# Shaping an antibody interface against ThiS

The target is the thiamine biosynthesis protein ThiS from Natranaerobiales: MKLKINGEIKEVHQSITVNKLLEDLQVKPEGKIIVINQEILQKDNWEEYQLCENDEIEIITMVGGG

The starting antibody Fv, numbered sequentially along each chain, is: VH: QVQLVESGPEMRKPGESLKISCKTSGYNASLSTLAWVRQLPGKGLQWMGIIGLLLGRTRYHPSVQGHVTMSTDSSLTTAYLQWSSLKASDTGIYYCARIEPTPTPRGIIDSWGQGTLVTVSS VL: DIQLTQSPDSLAVSLGERATINCKSSQSLFSSDLQKNFLAWYQHKSGQPPKLLFFWASTRASGVSDRFSGSGSGTDFTLTIDNLQAEDVALYYCQHYYRTSRNFGQGTKLEIK

Modelled complex:
């Protein structure tokens, strides 16, 4: 399925969760804010939140060197 | 439990400005996405848009784009709805509401403020 | 933008009878990824905030009487109230929550005949 991740279209596995997406992208979860379709998804929900076709995801790193 | 407390009733004349508020409390309140929903006389509930408290990002329904402004404060616990110039047609009840994207249910409104009555008349 | 149209705009039903309210969406609300419909039902009584009745079209919210049921899929949805009681007098709304838009239907006024 297609997702828009930080402005770029990417093909990913169907029925992927936010947690699995971060794992596949090799994104460390510490200090991250996940925005799904302009709404913050709290960390407690990352494991079970299933993404849908054309979801827009923004992965934001909280302040820290870069 | 999340609680949403709105500011009290307001009376204004057309052309005046107004800022009403919705204060959140509870666990992780600053991570909330808040919505404004209005009920105008003789009409149903109307979606107005959302604001994320942490990032201050907004999305307006086209019917109110350019007429209202949504904002938050430095405490990241209060959302504001603001008019620079009220119209008589703005008379109605304004609800704030909380949206929490969860696996189930997926981002419905699950908490409501008590509503703010705004009356705009000569 | 997804528009919702309810029918009827108002209805009067005798106590103990069945009330039926329909909601039609301008686009399908069905998600093949989730196998769910992005539709909710609300009850709105004067002087109170709206109360959630159903989400996913047919999943009952906590504290909602089993006299209420939600059904439908895709573009056509129904709220049914069996054994109508006086406390059921209210406005009823469908709402979609597909992505960031969350438009309501125009509402249906339910009264006792």

Every structure and outcome here is a model's prediction, and none has been measured.

## CDR-H3 and the surface around target Gln42

What happens if the first round changes heavy-chain Pro101 to Ile? Predicted affinity is about the same, so the starting design remains the running best. The proline, in CDR-H3, rests against target Glu39 and Leu41, and isoleucine extends that contact to Ile36 and Ile40. Next door, however, heavy-chain Glu100 loses its hydrogen bond to target Gln42. The added nonpolar contact and the lost bond may roughly cancel.

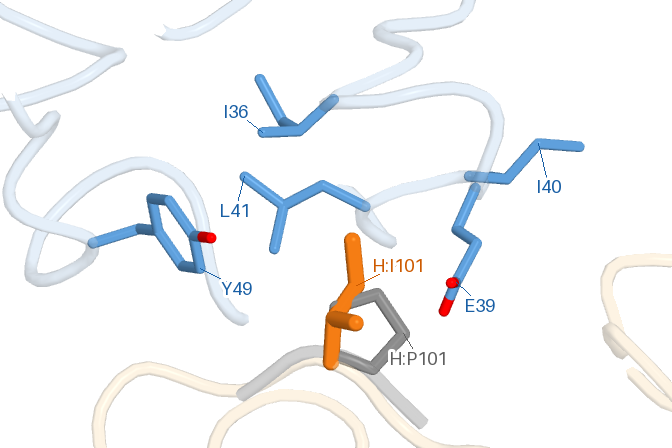
Heavy-chain Pro101 to Ile, with the old side chain in gray, the new one in orange, and target Ile36, Glu39, Ile40, Leu41 and Tyr49 in blue. The close-ups each come from a single predicted structure, whose polar contacts are dashed; the text counts only contacts that most of the models share.

What about changing heavy-chain Leu31 to Phe together with light-chain Leu34 to Ile? The pair scores far below the running best. The CDR-H1 leucine lies against target Gln42, and the CDR-L1 leucine against target Gln50 and Cys52. The variant cannot be placed reliably on the target, so its contacts are unknown. A bulky ring, or a branch nearer the backbone, might fit these sites poorly, but either replacement could be responsible.

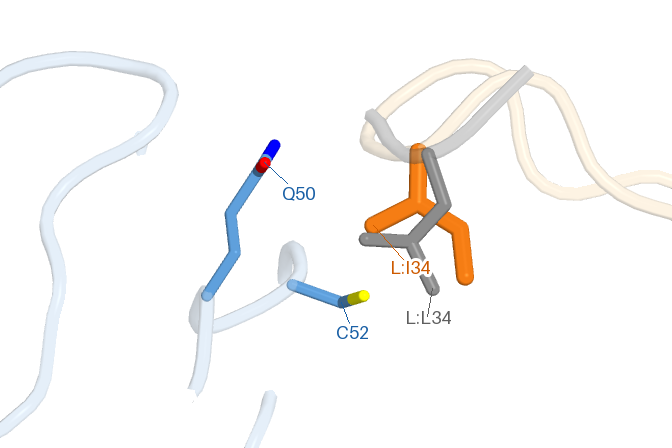
Light-chain Leu34 to Ile beside target Gln50 and Cys52, with the variant overlaid on the earlier pose.

How does heavy-chain Leu31 to Trp fare alongside light-chain Thr100 to Phe? Predicted affinity is much lower. The threonine, in CDR-L3, sits against the polar target residues Asn37 and Gln38, and no dependable structure shows where either new ring goes. Both rounds with an aromatic at heavy-chain position 31 fare badly, which hints at limited room near target Gln42, although neither tests that replacement alone.

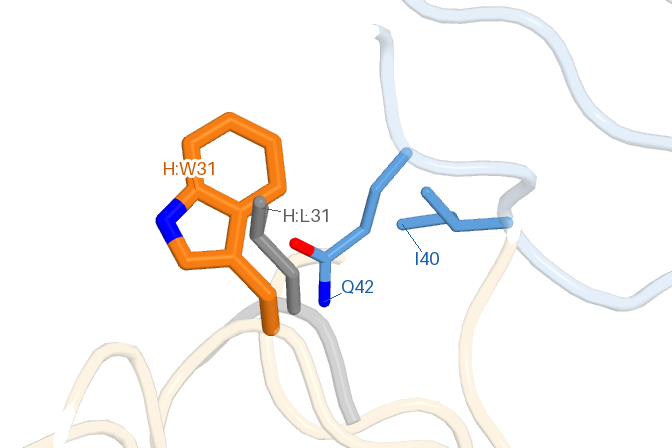
Heavy-chain Leu31 to Trp near target Ile40 and Gln42, superimposed on the earlier pose.

## The acidic side chains of target Asp55 and Glu58

What follows from changing heavy-chain Arg57 to Ser, heavy-chain Thr102 to Ile and light-chain Arg99 to Tyr? The combination is expected to hurt. In the running best, heavy-chain Arg57 forms a salt bridge with target Glu58, and heavy-chain Thr102 touches target Asn45. Light-chain Arg99 pairs with target Asp55, leans on Asn54 and hydrogen-bonds to the Glu53 backbone. The new arrangement is uncertain, but neither serine nor tyrosine supplies a positive charge, so lost charge pairing is a plausible cause.

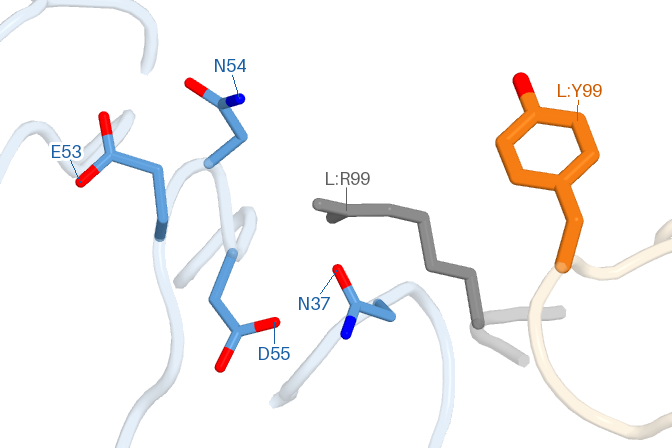
Light-chain Arg99 to Tyr, overlaid on the earlier pose, with target Asn37, Glu53, Asn54 and Asp55.

And if the round changes heavy-chain Arg57 to Tyr and light-chain Ser31 to Arg? This is predicted to destabilize the complex greatly. The serine only grazes target Cys52, and the variant has no trustworthy pose. Giving up the salt bridge to target Glu58 may be costly, as may fitting a long, charged side chain into CDR-L1. The starting design is still the running best.

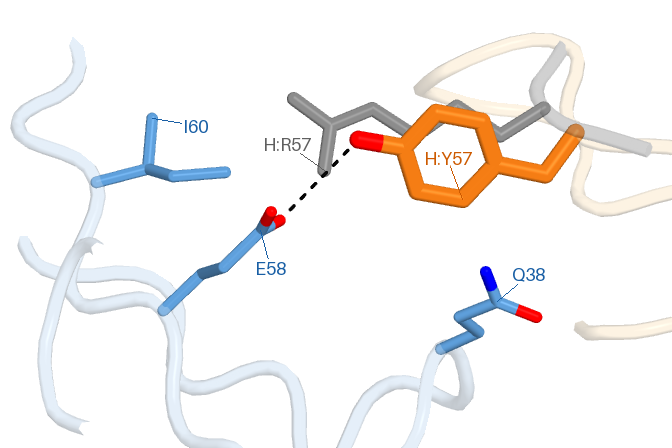
Heavy-chain Arg57 to Tyr with target Gln38, Glu58 and Ile60.

## The light-chain loops and their heavy-chain neighbours

What do heavy-chain Gly52 to Thr, heavy-chain Pro101 to Ile and light-chain Asp33 to Asn do together? Predicted affinity is higher, and all three enter the running best. Threonine gives CDR-H2 a side chain that meets target Ile40, where glycine has no lasting contact. The isoleucine covers target Glu39, Ile40 and Leu41.

Like the aspartate, light-chain Asn33 bonds through its own backbone to target Gln50 and also bonds to the Glu53 backbone. It trades contact with target Cys52 for Met1 and Gln14, and adds hydrogen bonds to the backbones of Gln14 and Leu51. An amide can donate to backbone carbonyls as a carboxylate cannot, which may explain the fit.

Elsewhere, heavy-chain Leu55 reaches target Ile60, light-chain Phe38 meets target Cys52, and light-chain Arg99 pairs with target Glu56, while hydrogen bonds to target Gln38 and Gln42 and that arginine's bond to Glu53 disappear. Since the isoleucine alone is neutral, the gain probably needs at least one of its companions.

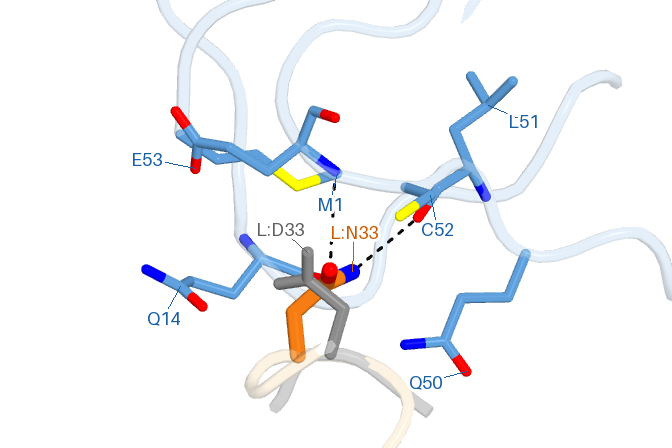
Light-chain Asp33 to Asn among target Met1, Gln14, Gln50, Leu51, Cys52 and Glu53.

Where does a round with heavy-chain Pro103 to Thr, heavy-chain Arg106 to Asn and light-chain Arg99 to Leu land? It scores below the running best. The proline nestles against target Asn45, Glu48 and Tyr49, whereas threonine only brushes Tyr49. Heavy-chain Arg106 lies along that tyrosine and hydrogen-bonds to it and to the target Gln50 backbone, while the shorter asparagine makes only glancing contacts. Leucine keeps target Asn54 but cannot form the salt bridge to Glu56. Contacts thin out at all three sites, so none can take the blame alone.

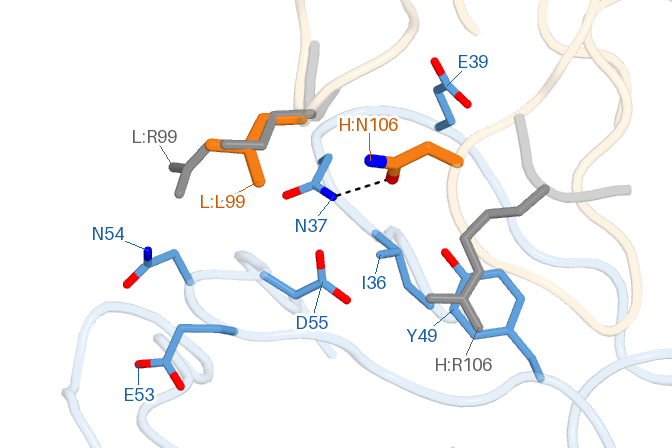
Heavy-chain Arg106 to Asn and light-chain Arg99 to Leu near target Asn37, Glu39, Tyr49 and Asn54, with the old binder overlaid on the new pose.

What does light-chain Phe38 to Leu do by itself? It is expected to hurt a great deal. The CDR-L1 ring presses on target Cys52, while leucine makes no persistent contact. Light-chain Asn33 also loses target Met1 and its bond to the Gln14 backbone, and heavy-chain Leu55 leaves target Ile40. Both side chains are hydrophobic, so the ring's reach and shape probably matter, perhaps by also bracing the loop.

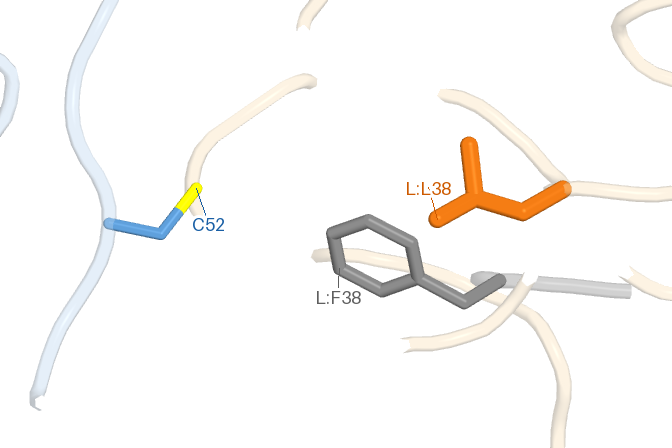
Light-chain Phe38 to Leu beside target Cys52.

How about two conservative replacements, heavy-chain Thr104 to Ser and light-chain Arg99 to Lys? They are predicted to stabilize the complex, and both are carried forward. Neither residue at heavy-chain position 104 steadily touches the target. Lysine keeps the contacts with target Asn37 and Asn54, moves the salt bridge from Glu56 to Asp55, and bonds to the Glu53 backbone. Heavy-chain Thr52 gains a bond to the target Gln38 backbone, while heavy-chain Thr102 slips from target Asn45. The shorter cation may suit this acidic loop, though an indirect effect of the serine remains possible.

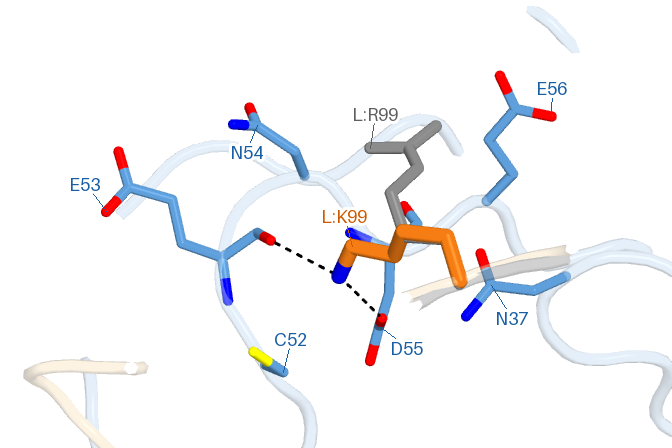
Light-chain Arg99 to Lys with target Asn37, Glu53, Asn54, Asp55 and Glu56.

What if the same position then goes from light-chain Lys99 to Ser? Predicted affinity is lower, and lysine stays. Serine holds none of the lysine's contacts, including the salt bridge to target Asp55. Heavy-chain Thr102 regains target Asn45, but other binder contacts with target Met1, Gln38 and Ile40 are lost. This single replacement suggests that the site needs reach and positive charge, consistent with the tyrosine and leucine rounds.

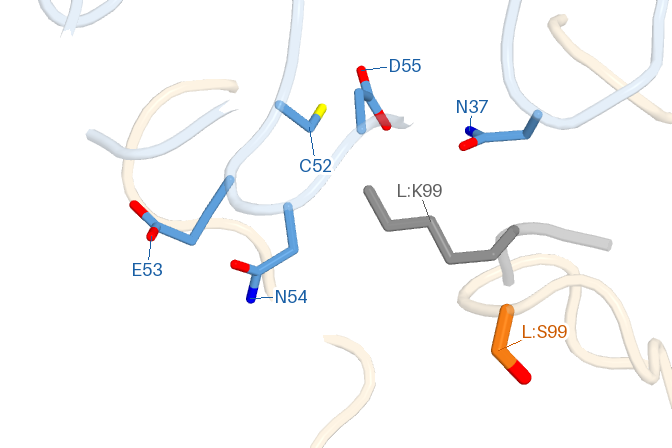
Light-chain Lys99 to Ser with target Asn37, Cys52, Glu53, Asn54 and Asp55.

## The heavy-chain loops CDR-H2 and CDR-H3

How does the design respond to heavy-chain Thr52 to Ile? The variant scores below the running best. Isoleucine keeps target Ile40 and adds Val35, but the hydrogen bond to the Gln38 backbone is gone. Other contacts shift too, with heavy-chain Leu55 leaving target Ile40 and light-chain Asn33 losing target Met1 and the Gln14 backbone bond. Threonine's small size and hydroxyl seem to be worth more here than extra nonpolar surface.

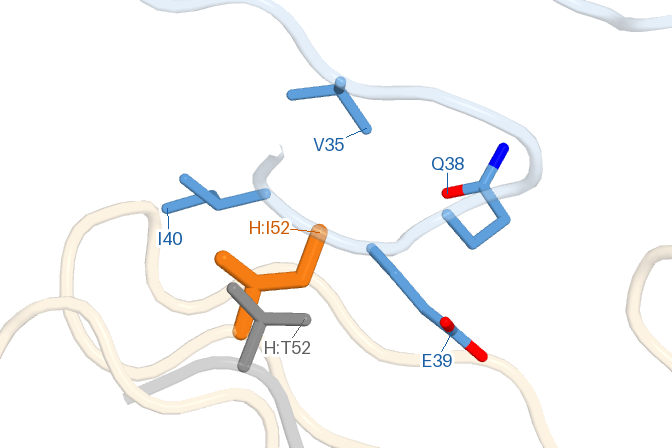
Heavy-chain Thr52 to Ile with target Val35, Gln38, Glu39 and Ile40.

What comes of exchanging one ring for another, heavy-chain Pro103 to Tyr? The replacement is predicted to destabilize the complex. Proline fits against target Asn45, Glu48 and Tyr49, but tyrosine finds no stable partner. The heavy-chain contacts rearrange, with Leu54 moving from target Ile40 to Met62 and heavy-chain Thr52 losing its bond to target Gln38. Taken with the threonine variant, this suggests that proline's compact, rigid ring holds the loop against the target.

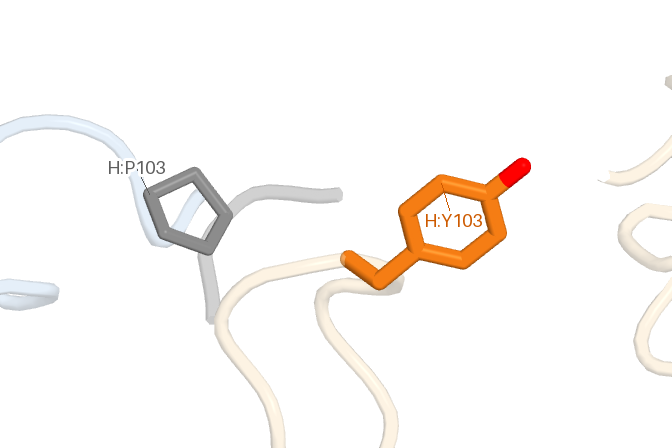
Heavy-chain Pro103 to Tyr, with the old binder overlaid on the new pose and no target residue near enough to draw.

What about heavy-chain Ile109 to Met, toward the base of CDR-H3? It scores above the running best and takes its place. Neither side chain has a lasting contact with the target. Elsewhere, heavy-chain Arg59 gains a salt bridge to target Glu39. The flexible methionine might let the loops settle differently, but its own contacts do not explain the gain.

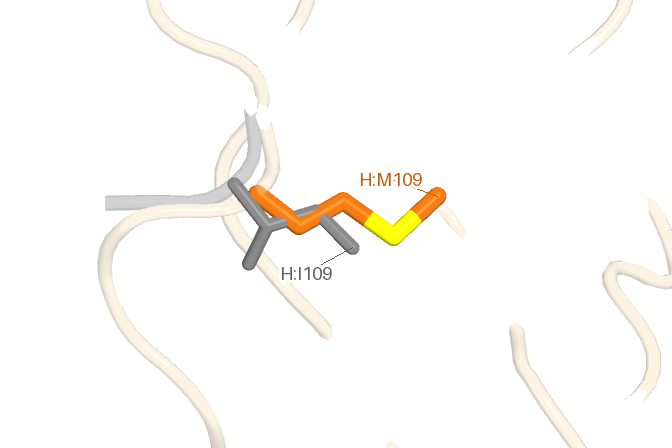
Heavy-chain Ile109 to Met, with no target residue close enough to show.

How do heavy-chain Ile101 to Val, heavy-chain Thr102 to Ser and light-chain Leu34 to Gln fare as a group? Predicted affinity is far lower. The isoleucine now lies against target Glu39, Leu41 and Tyr49, with its backbone bonded to Asn45. The threonine only skims target Asn45 and Tyr49, and the leucine covers target Gln50 and Cys52. With no reliable structure for the variant, lost nonpolar contact is a reasonable guess that cannot be pinned on one replacement.

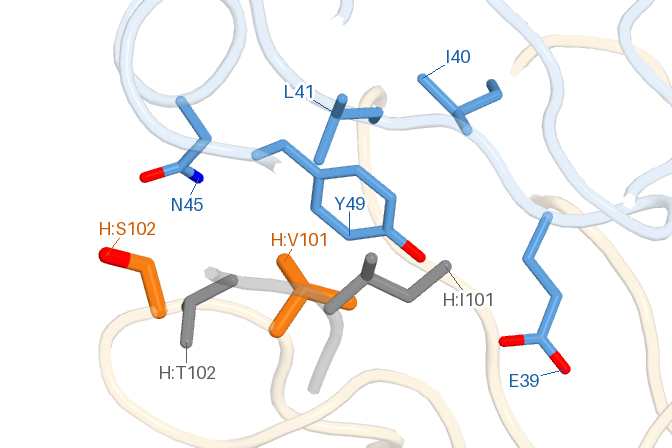
Heavy-chain Ile101 to Val and Thr102 to Ser, overlaid on the earlier pose, with target Glu39, Ile40, Leu41, Asn45 and Tyr49.

What is the effect of heavy-chain Ile99 to Glu with heavy-chain Ile101 to Ser? The pair is expected to hurt severely, and neither is kept. Heavy-chain Ile99 just brushes target Glu39, so a glutamate there could bring like charges together. Serine would also remove most of the side chain that covers target Leu41 and Tyr49. Both explanations are tentative because the variant's placement is unresolved.

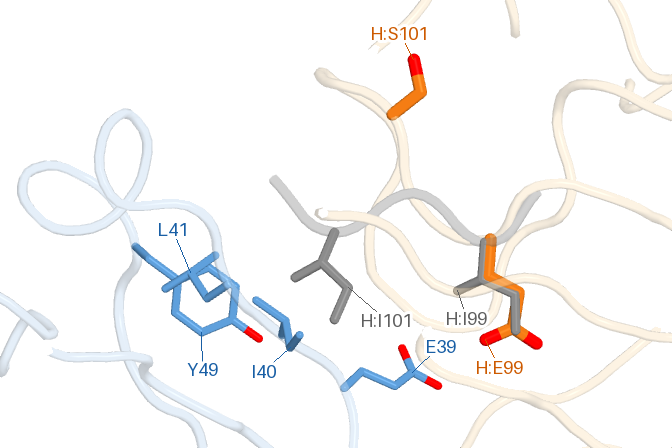
Heavy-chain Ile101 to Ser and Ile99 to Glu, superimposed on the earlier pose, with target Glu39, Ile40, Leu41 and Tyr49.

## The whole interface

The best design overall scores far above the start. It carries heavy-chain Gly52 to Thr, Pro101 to Ile, Thr104 to Ser and Ile109 to Met, with light-chain Asp33 to Asn and Arg99 to Lys.

Its sequence is: VH: QVQLVESGPEMRKPGESLKISCKTSGYNASLSTLAWVRQLPGKGLQWMGIITLLLGRTRYHPSVQGHVTMSTDSSLTTAYLQWSSLKASDTGIYYCARIEITPSPRGIMDSWGQGTLVTVSS VL: DIQLTQSPDSLAVSLGERATINCKSSQSLFSSNLQKNFLAWYQHKSGQPPKLLFFWASTRASGVSDRFSGSGSGTDFTLTIDNLQAEDVALYYCQHYYKTSRNFGQGTKLEIK

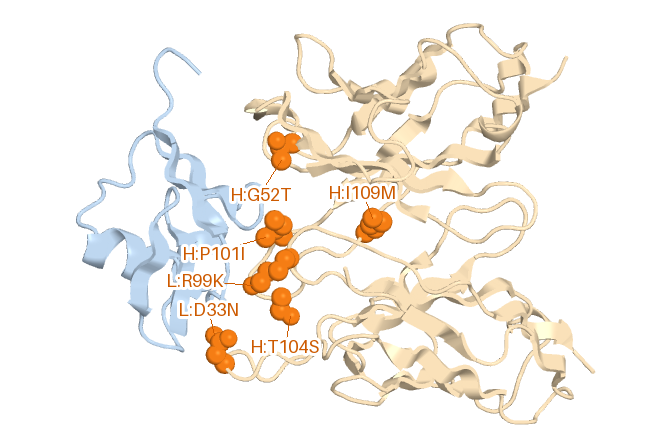
The final complex, with the target in pale blue, the binder in pale orange and the side chains that differ from the start as orange spheres.

What, then, does ThiS want from a binder? The predictions favor closely fitted nonpolar side chains. On the heavy chain, Leu54 and Leu55 cover target Ile33, Ile40 and Ile60, while heavy-chain Ile101 and Pro103 lie across target Leu41, Asn45 and Tyr49. Light-chain Leu34 and Phe38 meet target Cys52. Single replacements support the proline and, most strongly, the phenylalanine.

They also favor positive charges opposite the target's acids: light-chain Lys99 for Asp55, heavy-chain Arg57 for Glu58, and heavy-chain Arg59 and light-chain Arg102 for Glu39. Compact hydrogen-bond donors appear to suit light-chain position 33 and heavy-chain position 52, and the long heavy-chain Arg106 reaches target Tyr49 and Gln50. Away from the contact surface, methionine is preferred to isoleucine at heavy-chain position 109.

The predictions argue against shrinking light-chain Phe38, stripping the charge from light-chain Lys99, or enlarging heavy-chain Thr52 or Pro103. Less certainly, because these replacements come only in groups, they discourage aromatics at heavy-chain position 31, an acid at heavy-chain position 99, a small polar residue at heavy-chain position 101, and giving up light-chain Leu34 or heavy-chain Arg57 or Arg106.